Editing an antibody Fv against an HPt domain-containing protein

The target was an HPt domain-containing protein from Woeseia oceani: MDHSQENYAERHGRVPGSMSAMTTVDIADPFARQLMARYLSHRQQDLIEMRRAVANDDFDTIKLTGHNMHGSGSAYGLDRISELGAGLETAAIRQDRQAISGLIDDLERFVRELSIA

The starting Fv, numbered sequentially along its heavy (H:) and light (L:) chains, was: VH: QVQLQQSGAELVRPGASVTLSCKASGYGSSGIFIHWVKQTPVHGLEWIGTIHLKDGIIAYNQKFKGKAILTAGKSSSTAYMELRSLTSEDSAVYYCTGSLYSKEYWGQGTLVTVSA VL: DVVMTQTPLSLPVSLGDQASISCRSSQSIVDSDGQTWLHWYLQKPGQSPNLLIYKVSNRASGVPDRFSGSGSGTDFTLKISRVEAEDLGVYFCSQFSNNQITFGGGTKLEIK

Structure prediction before any mutation:
């Protein structure tokens, strides 16, 4: 549980290392690695939709998208996506455009860095 | 702890469709991959397909494309499998299974009997 | 498709015997990261399969140390050092590779 986080700093300290989330977390389901590219392509679609949603003050879309990211990232060994999702959900509830835009930028950077690896 | 609870036995006619369910509980805020497996005495265990409950991403065994349709409920706690155009070859026990933290969990199985 | 061939189909034993079950894949099942997703299951009568060994040689939680798994490439073995009554049932291997899960045909461990 949080104890799955025992080496959290070590894993994340090896960035572009959330590959450490794929290699150092004991992921019991082999489909996590195999479906990673498809999972990340959905996040690229999320980036497009969320930028449109922010421009239109559609915080409900941001909240739902963040909620789904929060519930899915860790299953793929991508704890950072789960963290960003939780942040987006919280920022959408507060209607905090600046926080939302920053989190969207962080997600875009993270997904881009994983694609290079 | 994770539990997978499957829907009850089905007795259905050839040509009909049936939808089976698998309710996952105890996995916390993380989503879980649910795998569907068919078991018959003749063919043993066969993987049908896999779905992630939170994002809905699906992988199918090519043998079962068109026969099985996997979905996830809106609450993201229940996986569904629709079996279409049933024949006697679809009579089987169907399991759902998933893994979390190096443990693997199996539902109790759902018996489907297709009676001509 | 990767075919998993288990031998023997039936393995009669006396309690306390050693038992050995073989699972052979039609091709290497080592993935690009060097992992081998070969698992062993026990299915007792009227029950769902239960995971015994994951990734060739790792015992699942609560599995006694009399169970051991070994192998590489295409040849894999499950051993039980001293068979007990609760070990009776059907054993399956499974593998994941190339976006597919396939199972061996099963080995029934039963009393002579």
């Amino acid at each position: 549980m949080d104890h799955s986080q025992e080496n959290y700093a070590e894993r994340h300290g090896r960035v572009p290392g959330s590959m450490s989330a794929m290699t150092t977390v004991d992921i019991a389901d082999p489909f996590a690695r195999q479906l990673m590219a498809r999972y990340l392509s959905h996040r690229q679609q999320d980036l497009i939709e969320m930028r449109r949603a922010v421009a239109n003050d559609d915080f409900d879309t941001i909240k739902l998208t963040g909620h789904n990211m929060h519930g899915s990232g860790s299953a793929y060994g991508l704890d950072r996506i789960s963290e960003l999702g939780a942040g987006l959900e919280t920022a959408a509830i507060r209607q905090d455009r600046q926080a939302i835009s920053g989190l969207i930028d962080d997600l875009e950077r993270f997904v881009r860095e994983l694609s290079i690896a | 702890q994770v539990q997978l609870q499957q829907s009850g036995a089905e007795l259905v006619r050839p040509g009909a469709s049936v939808t089976l369910s698998c309710k996952a509980s105890g996995y916390g805020s993380s989503g879980i991959f649910i795998h569907w497996v068919k078991q018959t005495p003749v063919h043993g265990l066969e993987w049908i397909g896999t779905i992630h409950l939170k994002d809905g991403i699906i992988a199918y065994n090519q043998k079962f494309k068109g026969k099985a349709i996997l979905t996830a409920g809106k609450s993201s706690s229940t996986a569904y499998m629709e079996l279409r155009s049933l024949t006697s070859e679809d009579s089987a026990v169907y399991y759902c299974t998933g893994s979390l933290y190096s443990k693997e969990y199996w539902g109790q199985g759902t018996l489907v009997t297709v009676s001509a | 498709d990767v075919v998993m061939t288990q031998t023997p189909l039936s393995l009669p034993v006396s309690l306390g015997d050693q038992a050995s079950i073989s699972c052979r894949s039609s091709q290497s099942i080592v993935d690009s990261d060097g992992q081998t997703w070969l698992h062993w299951y026990l299915q007792k009568p009227g029950q769902s399969p239960n995971l015994l060994i994951y990734k060739v040689s790792n015992r699942a939680s609560g599995v006694p140390d009399r169970f051991s798994g070994s192998g590489s490439g295409t040849d894999f073995t499950l051993k039980i050092s001293r068979v007990e009554a609760e070990d009776l049932g059907v054993y399956f291997c499974s593998q994941f590779s190339n976006n597919q899960i396939t199972f061996g045909g099963g080995t029934k461990l039963e009393i002579k």

All structures and outcomes described here were predicted by a model, and none was measured.

1. The complex with the binder bearing L:N99->D/L:I101->P was predicted to be looser than with the starting design, which remained the incumbent. In CDR-L3, L:N99 had hydrogen-bonded to target Q34, and L:I101 had rested against target F31. The variant could not be placed reliably, so its contacts were unknown; either the new charge or proline's backbone constraint may have disturbed the loop.

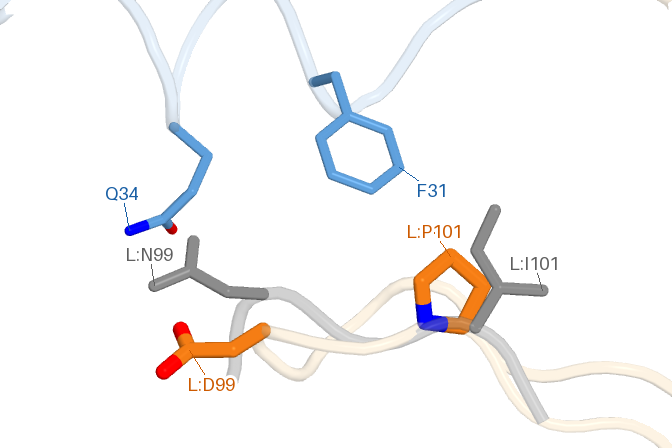
L:N99->D/L:I101->P laid onto the earlier pose near target F31 and Q34, with old side chains gray, new ones orange and target residues blue. Throughout, dashed lines are the polar contacts of just the one model drawn; a bond that most other predictions lack is treated as absent in the text.

2. The H:D55->V/L:I101->W change hurt predicted binding and was discarded. Valine could not make the hydrogen bond from H:D55, in CDR-H2, to target Y76, and tryptophan may have been too bulky beside target F31. No dependable pose emerged to support either explanation.

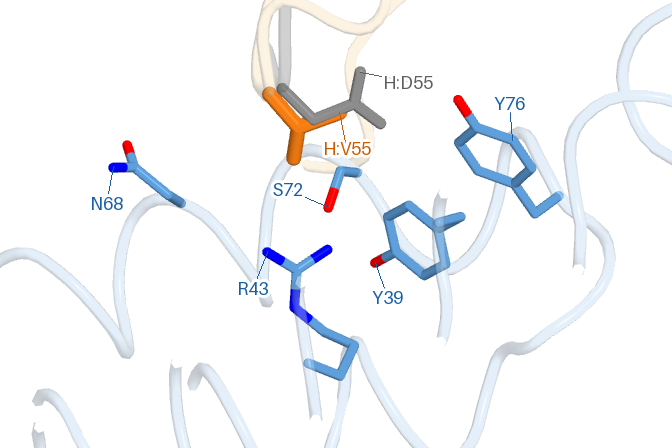
H:D55->V laid onto the earlier pose, with target Y39, S72 and Y76.

3. The H:L100->D/H:Y101->L variant's computed affinity for the target increased, and it became the incumbent. In CDR-H3, H:100 made no stable contact before or after. H:Y101 had grazed target M1 and S4, whereas leucine brushed target D26, I27, M36 and Y76. Elsewhere, H:D55 lost its hydrogen bond to target Y76. These contacts did not explain the gain.

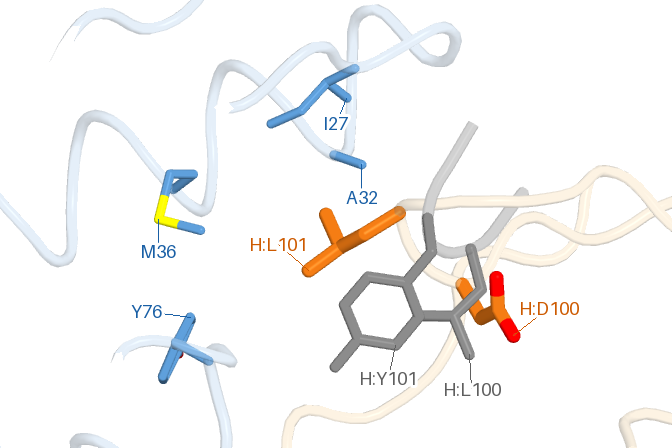
H:L100->D/H:Y101->L, with the old binder laid onto the new pose near target I27, A32, M36 and Y76.

4. For L:Q35->I/L:W37->F, modelled binding showed a gain over the incumbent, and both edits were carried forward. In CDR-L1, isoleucine kept glutamine's marginal contacts with target R33 and A117, but not I116. At framework position L:37, the smaller ring still lay against target A28, P30 and R33 but no longer D29. Neither edit added a contact that would account for the improvement.

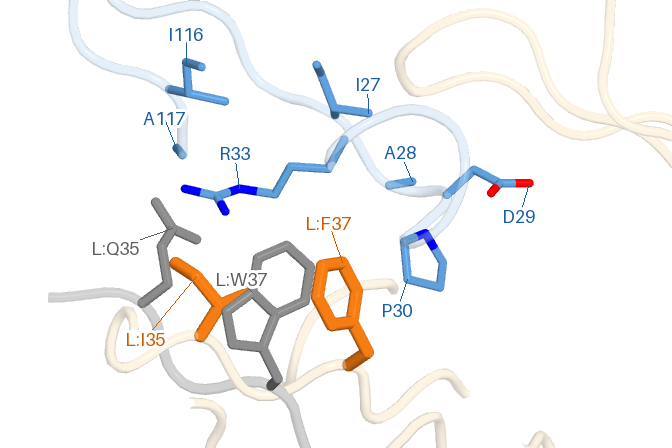
L:Q35->I/L:W37->F beside target A28, D29, P30, R33 and A117.

5. The complex bearing H:S30->N/L:V30->L was predicted to be about as tight as that of the incumbent, which was retained. In CDR-H1, asparagine did what the similarly polar serine had done, hydrogen-bonding to the backbone of target A75 and touching A75 and Y76. L:30 had no lasting contact in either form. New packing of L:D33 on target R33 and L:I35 on target A117 brought no evident benefit.

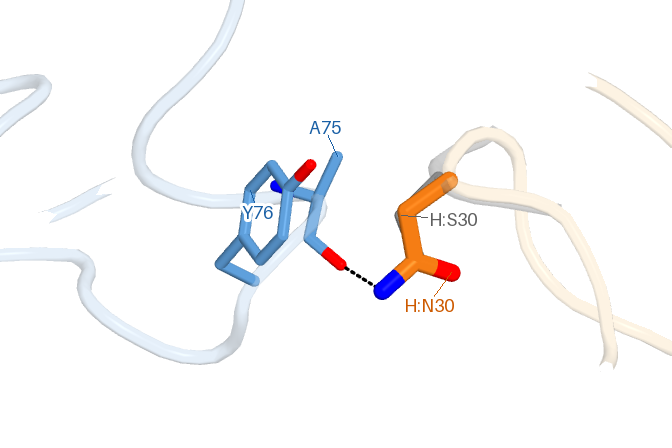
H:S30->N beside target A75 and Y76.

6. The H:D55->L/H:S102->T change helped predicted binding and was adopted. H:D55 had only skimmed target L35, whereas leucine settled against target Y76. In CDR-H3, threonine packed against target D26, where serine had scarcely reached D26 and A28. H:I57 replaced H:H52 against target L35, and L:I35 closed on target R33. Added nonpolar surface plausibly improved the fit, although the edits were not separated; valine, also nonpolar, had been tried at H:55 only alongside L:I101->W.

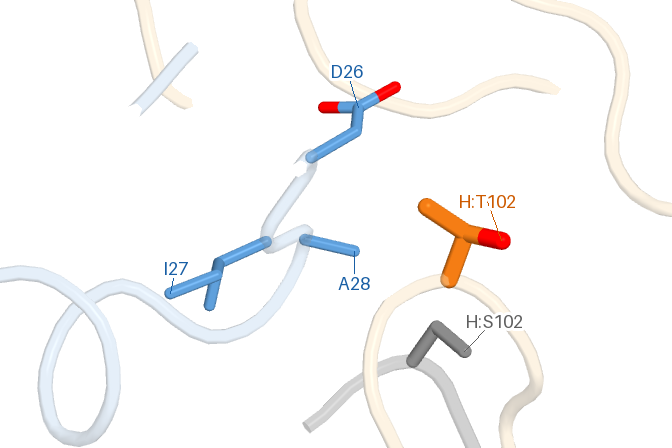
H:S102->T beside target D26, I27 and A28.

7. The H:S30->N/L:F37->W variant's computed affinity decreased sharply, and the incumbent stood. The pose shifted, and H:N30 lacked serine's faint contacts with target A75 and G77. The restored tryptophan met target I27 and P30 instead of A28, P30 and R33. H:L55 also left target Y76 and H:I57 left target L35, a loss of hydrophobic packing that may have contributed.

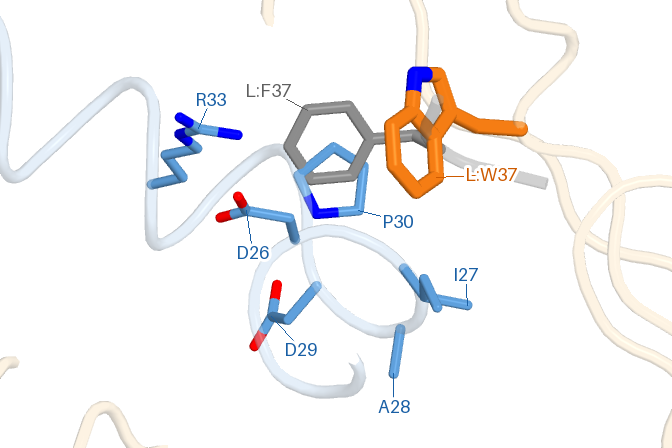
L:F37->W beside target I27, A28, P30 and R33.

8. For H:S30->N/H:I32->G/L:D33->A/L:F37->W, modelled binding showed a gain, making this the incumbent. Here tryptophan kept phenylalanine's contacts and added target D29. H:N30 packed against target G77, H:S29 gained contact with target S74 and a hydrogen bond to D79, and H:L55 reached target A75. Alanine at L:33 gave up a salt bridge to target R33, while H:32 made no steady contact in either form. Only H:I32->G/L:D33->A distinguished this design from design 7, so that pair reversed the outcome, perhaps by giving the loops room to settle with the larger ring.

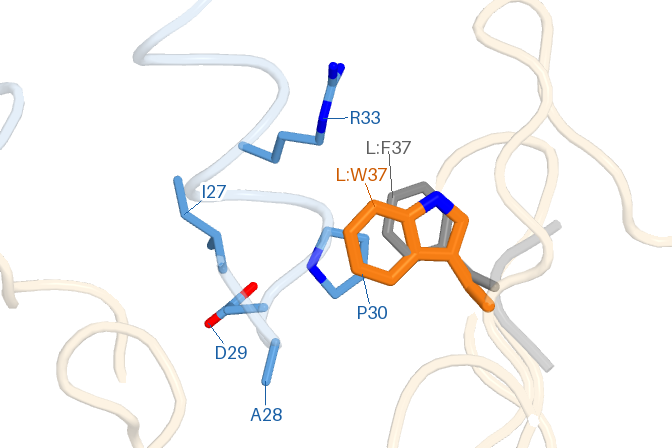
L:F37->W beside target A28, D29, P30 and R33.

9. The complex bearing H:H35->S/L:Y54->N/L:K55->S/L:F96->V was predicted to be far looser, and the edits were dropped. H:H35 had hydrogen-bonded to target D29 and touched F31. In CDR-L2, L:Y54 had hydrogen-bonded to target D26, while L:K55 had formed a salt bridge with D26 and bonded to the target backbone at I27 and A117. L:F96, in CDR-L3, had covered target P30, F31 and Q34. Shortening all four side chains probably removed much of this network, but no reliable pose was obtained and no single edit could be blamed.

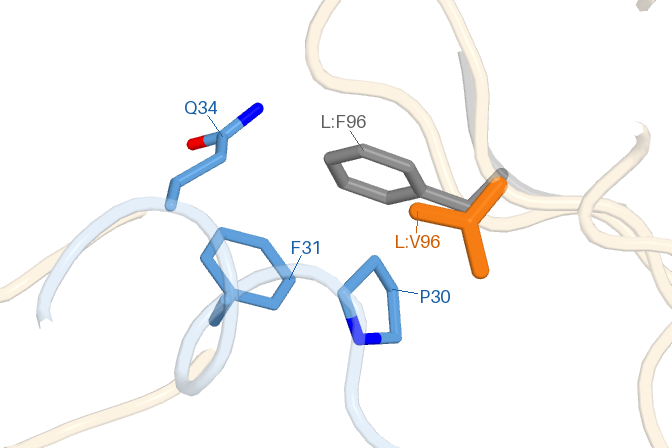
L:F96->V laid onto the earlier pose near target P30, F31 and Q34.

10. The L:I35->E/L:F96->W change severely hurt predicted binding and was rejected. L:I35 had leaned on target R33, and L:F96 on target P30, F31 and Q34. Glutamate could in principle pair with the arginine, but the variant yielded no trustworthy pose. The larger indole may have fitted poorly where phenylalanine had sat.

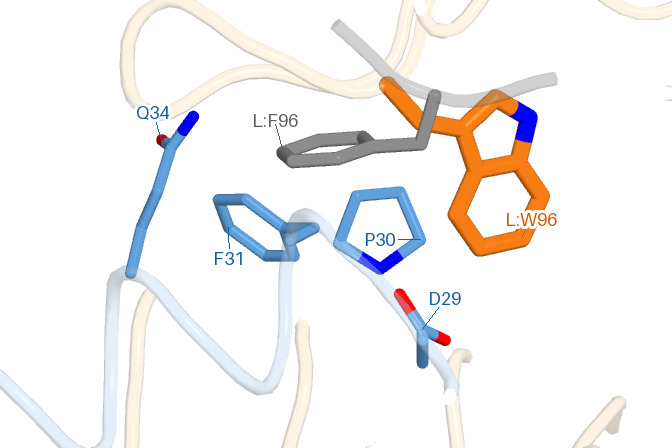
L:F96->W with target D29, P30, F31 and Q34.

11. The H:I57->R/H:S99->G/L:Y54->V/L:F96->W variant's computed affinity decreased greatly, leaving the incumbent in place. In a shifted pose, H:R57 still touched target L35 but brought a positive charge near target R38. L:V54 kept target A28 and lost D26, L:W96 kept target P30 and F31 and lost Q34, and H:G99 lacked serine's slight contact with target D29. Repulsion and the missing hydrogen bond to D26 plausibly outweighed new packing elsewhere on target I27, M36 and S74.

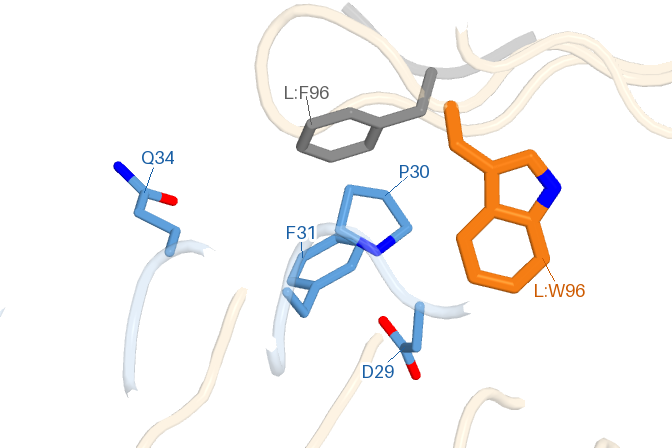
L:F96->W beside target D29, P30, F31 and Q34.

12. For L:A33->L/L:Y54->D, modelled binding showed a large loss, and neither edit was kept. Leucine lost alanine's glancing contact with target R33. Aspartate still touched target A28 but lacked tyrosine's packing and hydrogen bond with target D26, which it may have repelled. The pose shifted, with L:N99 gaining a hydrogen bond to target Q34 and CDR-H1 losing contacts at target S74, G77 and D79.

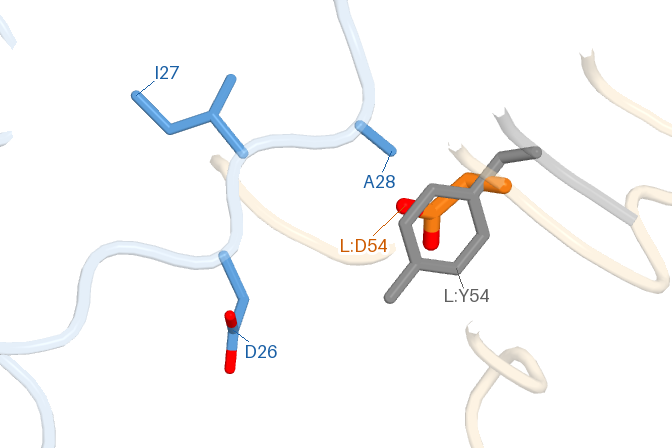
L:Y54->D beside target D26, I27 and A28.

13. The complex bearing H:S29->A/H:K54->R was predicted to be about as tight as that of the incumbent, which stayed. Alanine lost serine's packing on target S74 and its hydrogen bonds to G77 and D79. Arginine lost lysine's contact with target A75, and H:N30 left target G77. These contacts therefore appeared to contribute little.

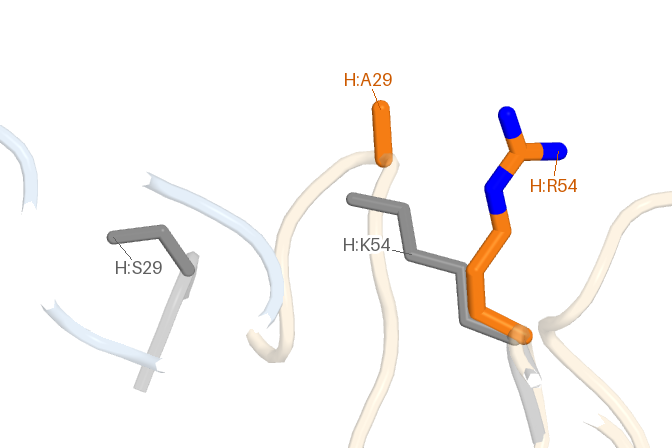
H:S29->A/H:K54->R, with the old binder laid onto the new pose and no target residue close enough to draw.

14. The H:S29->P/H:L101->Y change was roughly neutral for predicted binding and was not adopted. Proline, lacking both a hydroxyl and a backbone NH, touched target G77 without serine's hydrogen bonds. Tyrosine preserved leucine's backbone hydrogen bond to target A28 and added packing on V25. H:N30 left target G77, and H:K54 and H:L55 left target A75, at no apparent net cost.

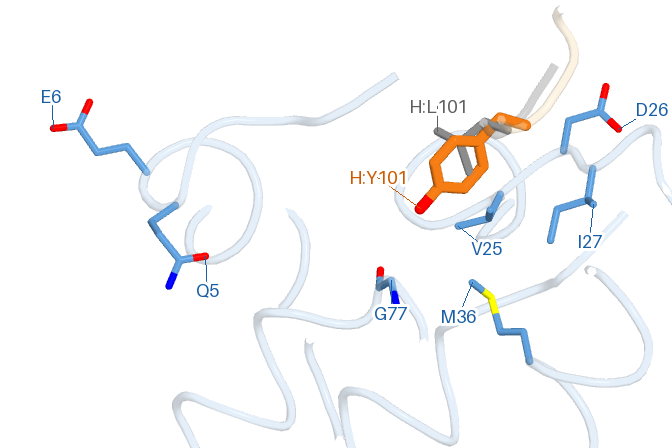
H:L101->Y near target V25, D26, I27 and M36.

15. The H:S99->A/H:L101->G variant's computed affinity was maintained, and the incumbent was unchanged. Alanine grazed target D29 as serine had, and even glycine kept the backbone hydrogen bond to target A28, suggesting that the H:101 side chain mattered little here. L:N99 gained a hydrogen bond to target Q34, while CDR-H1 again shed contacts at target S74, G77 and D79.

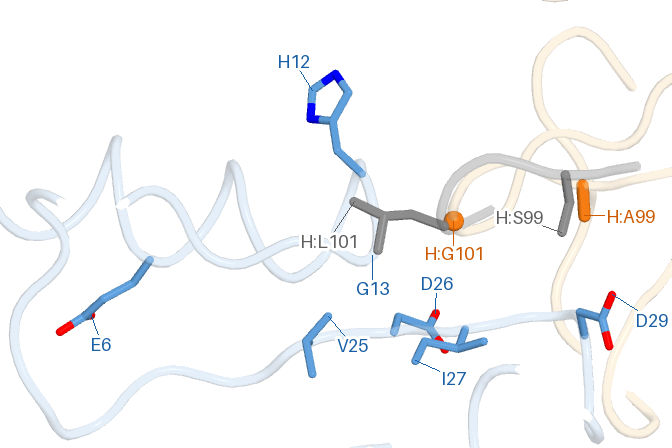
H:S99->A/H:L101->G near target V25, D26, I27 and D29.

Design 8 was the best overall and was predicted to bind far better than the start. It carried H:S30->N/H:I32->G/H:D55->L/H:L100->D/H:Y101->L/H:S102->T/L:D33->A/L:Q35->I, with L:W37 restored.

Its sequence was: VH: QVQLQQSGAELVRPGASVTLSCKASGYGSNGGFIHWVKQTPVHGLEWIGTIHLKLGIIAYNQKFKGKAILTAGKSSSTAYMELRSLTSEDSAVYYCTGSDLTKEYWGQGTLVTVSA VL: DVVMTQTPLSLPVSLGDQASISCRSSQSIVDSAGITWLHWYLQKPGQSPNLLIYKVSNRASGVPDRFSGSGSGTDFTLKISRVEAEDLGVYFCSQFSNNQITFGGGTKLEIK

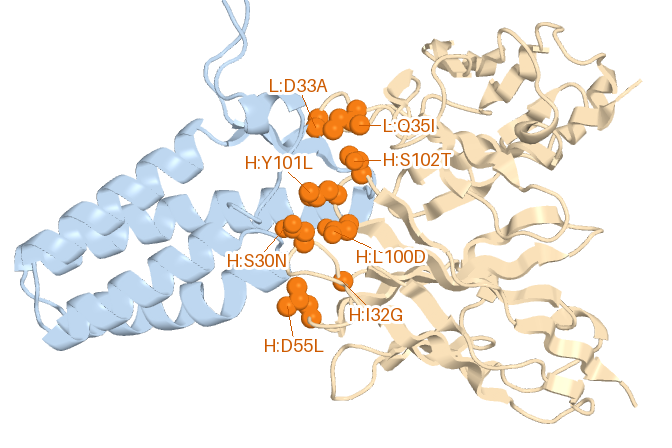
The whole final complex, with the target pale blue, the binder pale orange and side chains that differ from the start as orange spheres.

The predictions favored a binder centered on the target stretch from D26 to L35. Its acidic residues were met by hydrogen-bond donors and positive charge: L:Y54 and L:K55 at target D26, with H:T102 packed alongside, and H:H35 at target D29. Target F31 was surrounded by the largely aromatic and aliphatic H:F33, H:W47, H:T50, H:A59, L:F96 and L:I101. Nonpolar H:L55 and H:I57 suited the patch around target L35 and Y76, and L:I35 lay against target R33. Either phenylalanine or tryptophan could serve at L:37, though tryptophan's outcome depended on the accompanying loop residues. H:101 seemed to need mainly its backbone, and H:29 and H:54 tolerated substitution.

The predictions disfavored every design that replaced L:Y54, L:F96 or L:I101, although each was changed only together with other residues. With the same caveat, they argued against placing an acid beside target D26 or a positive charge beside target R38.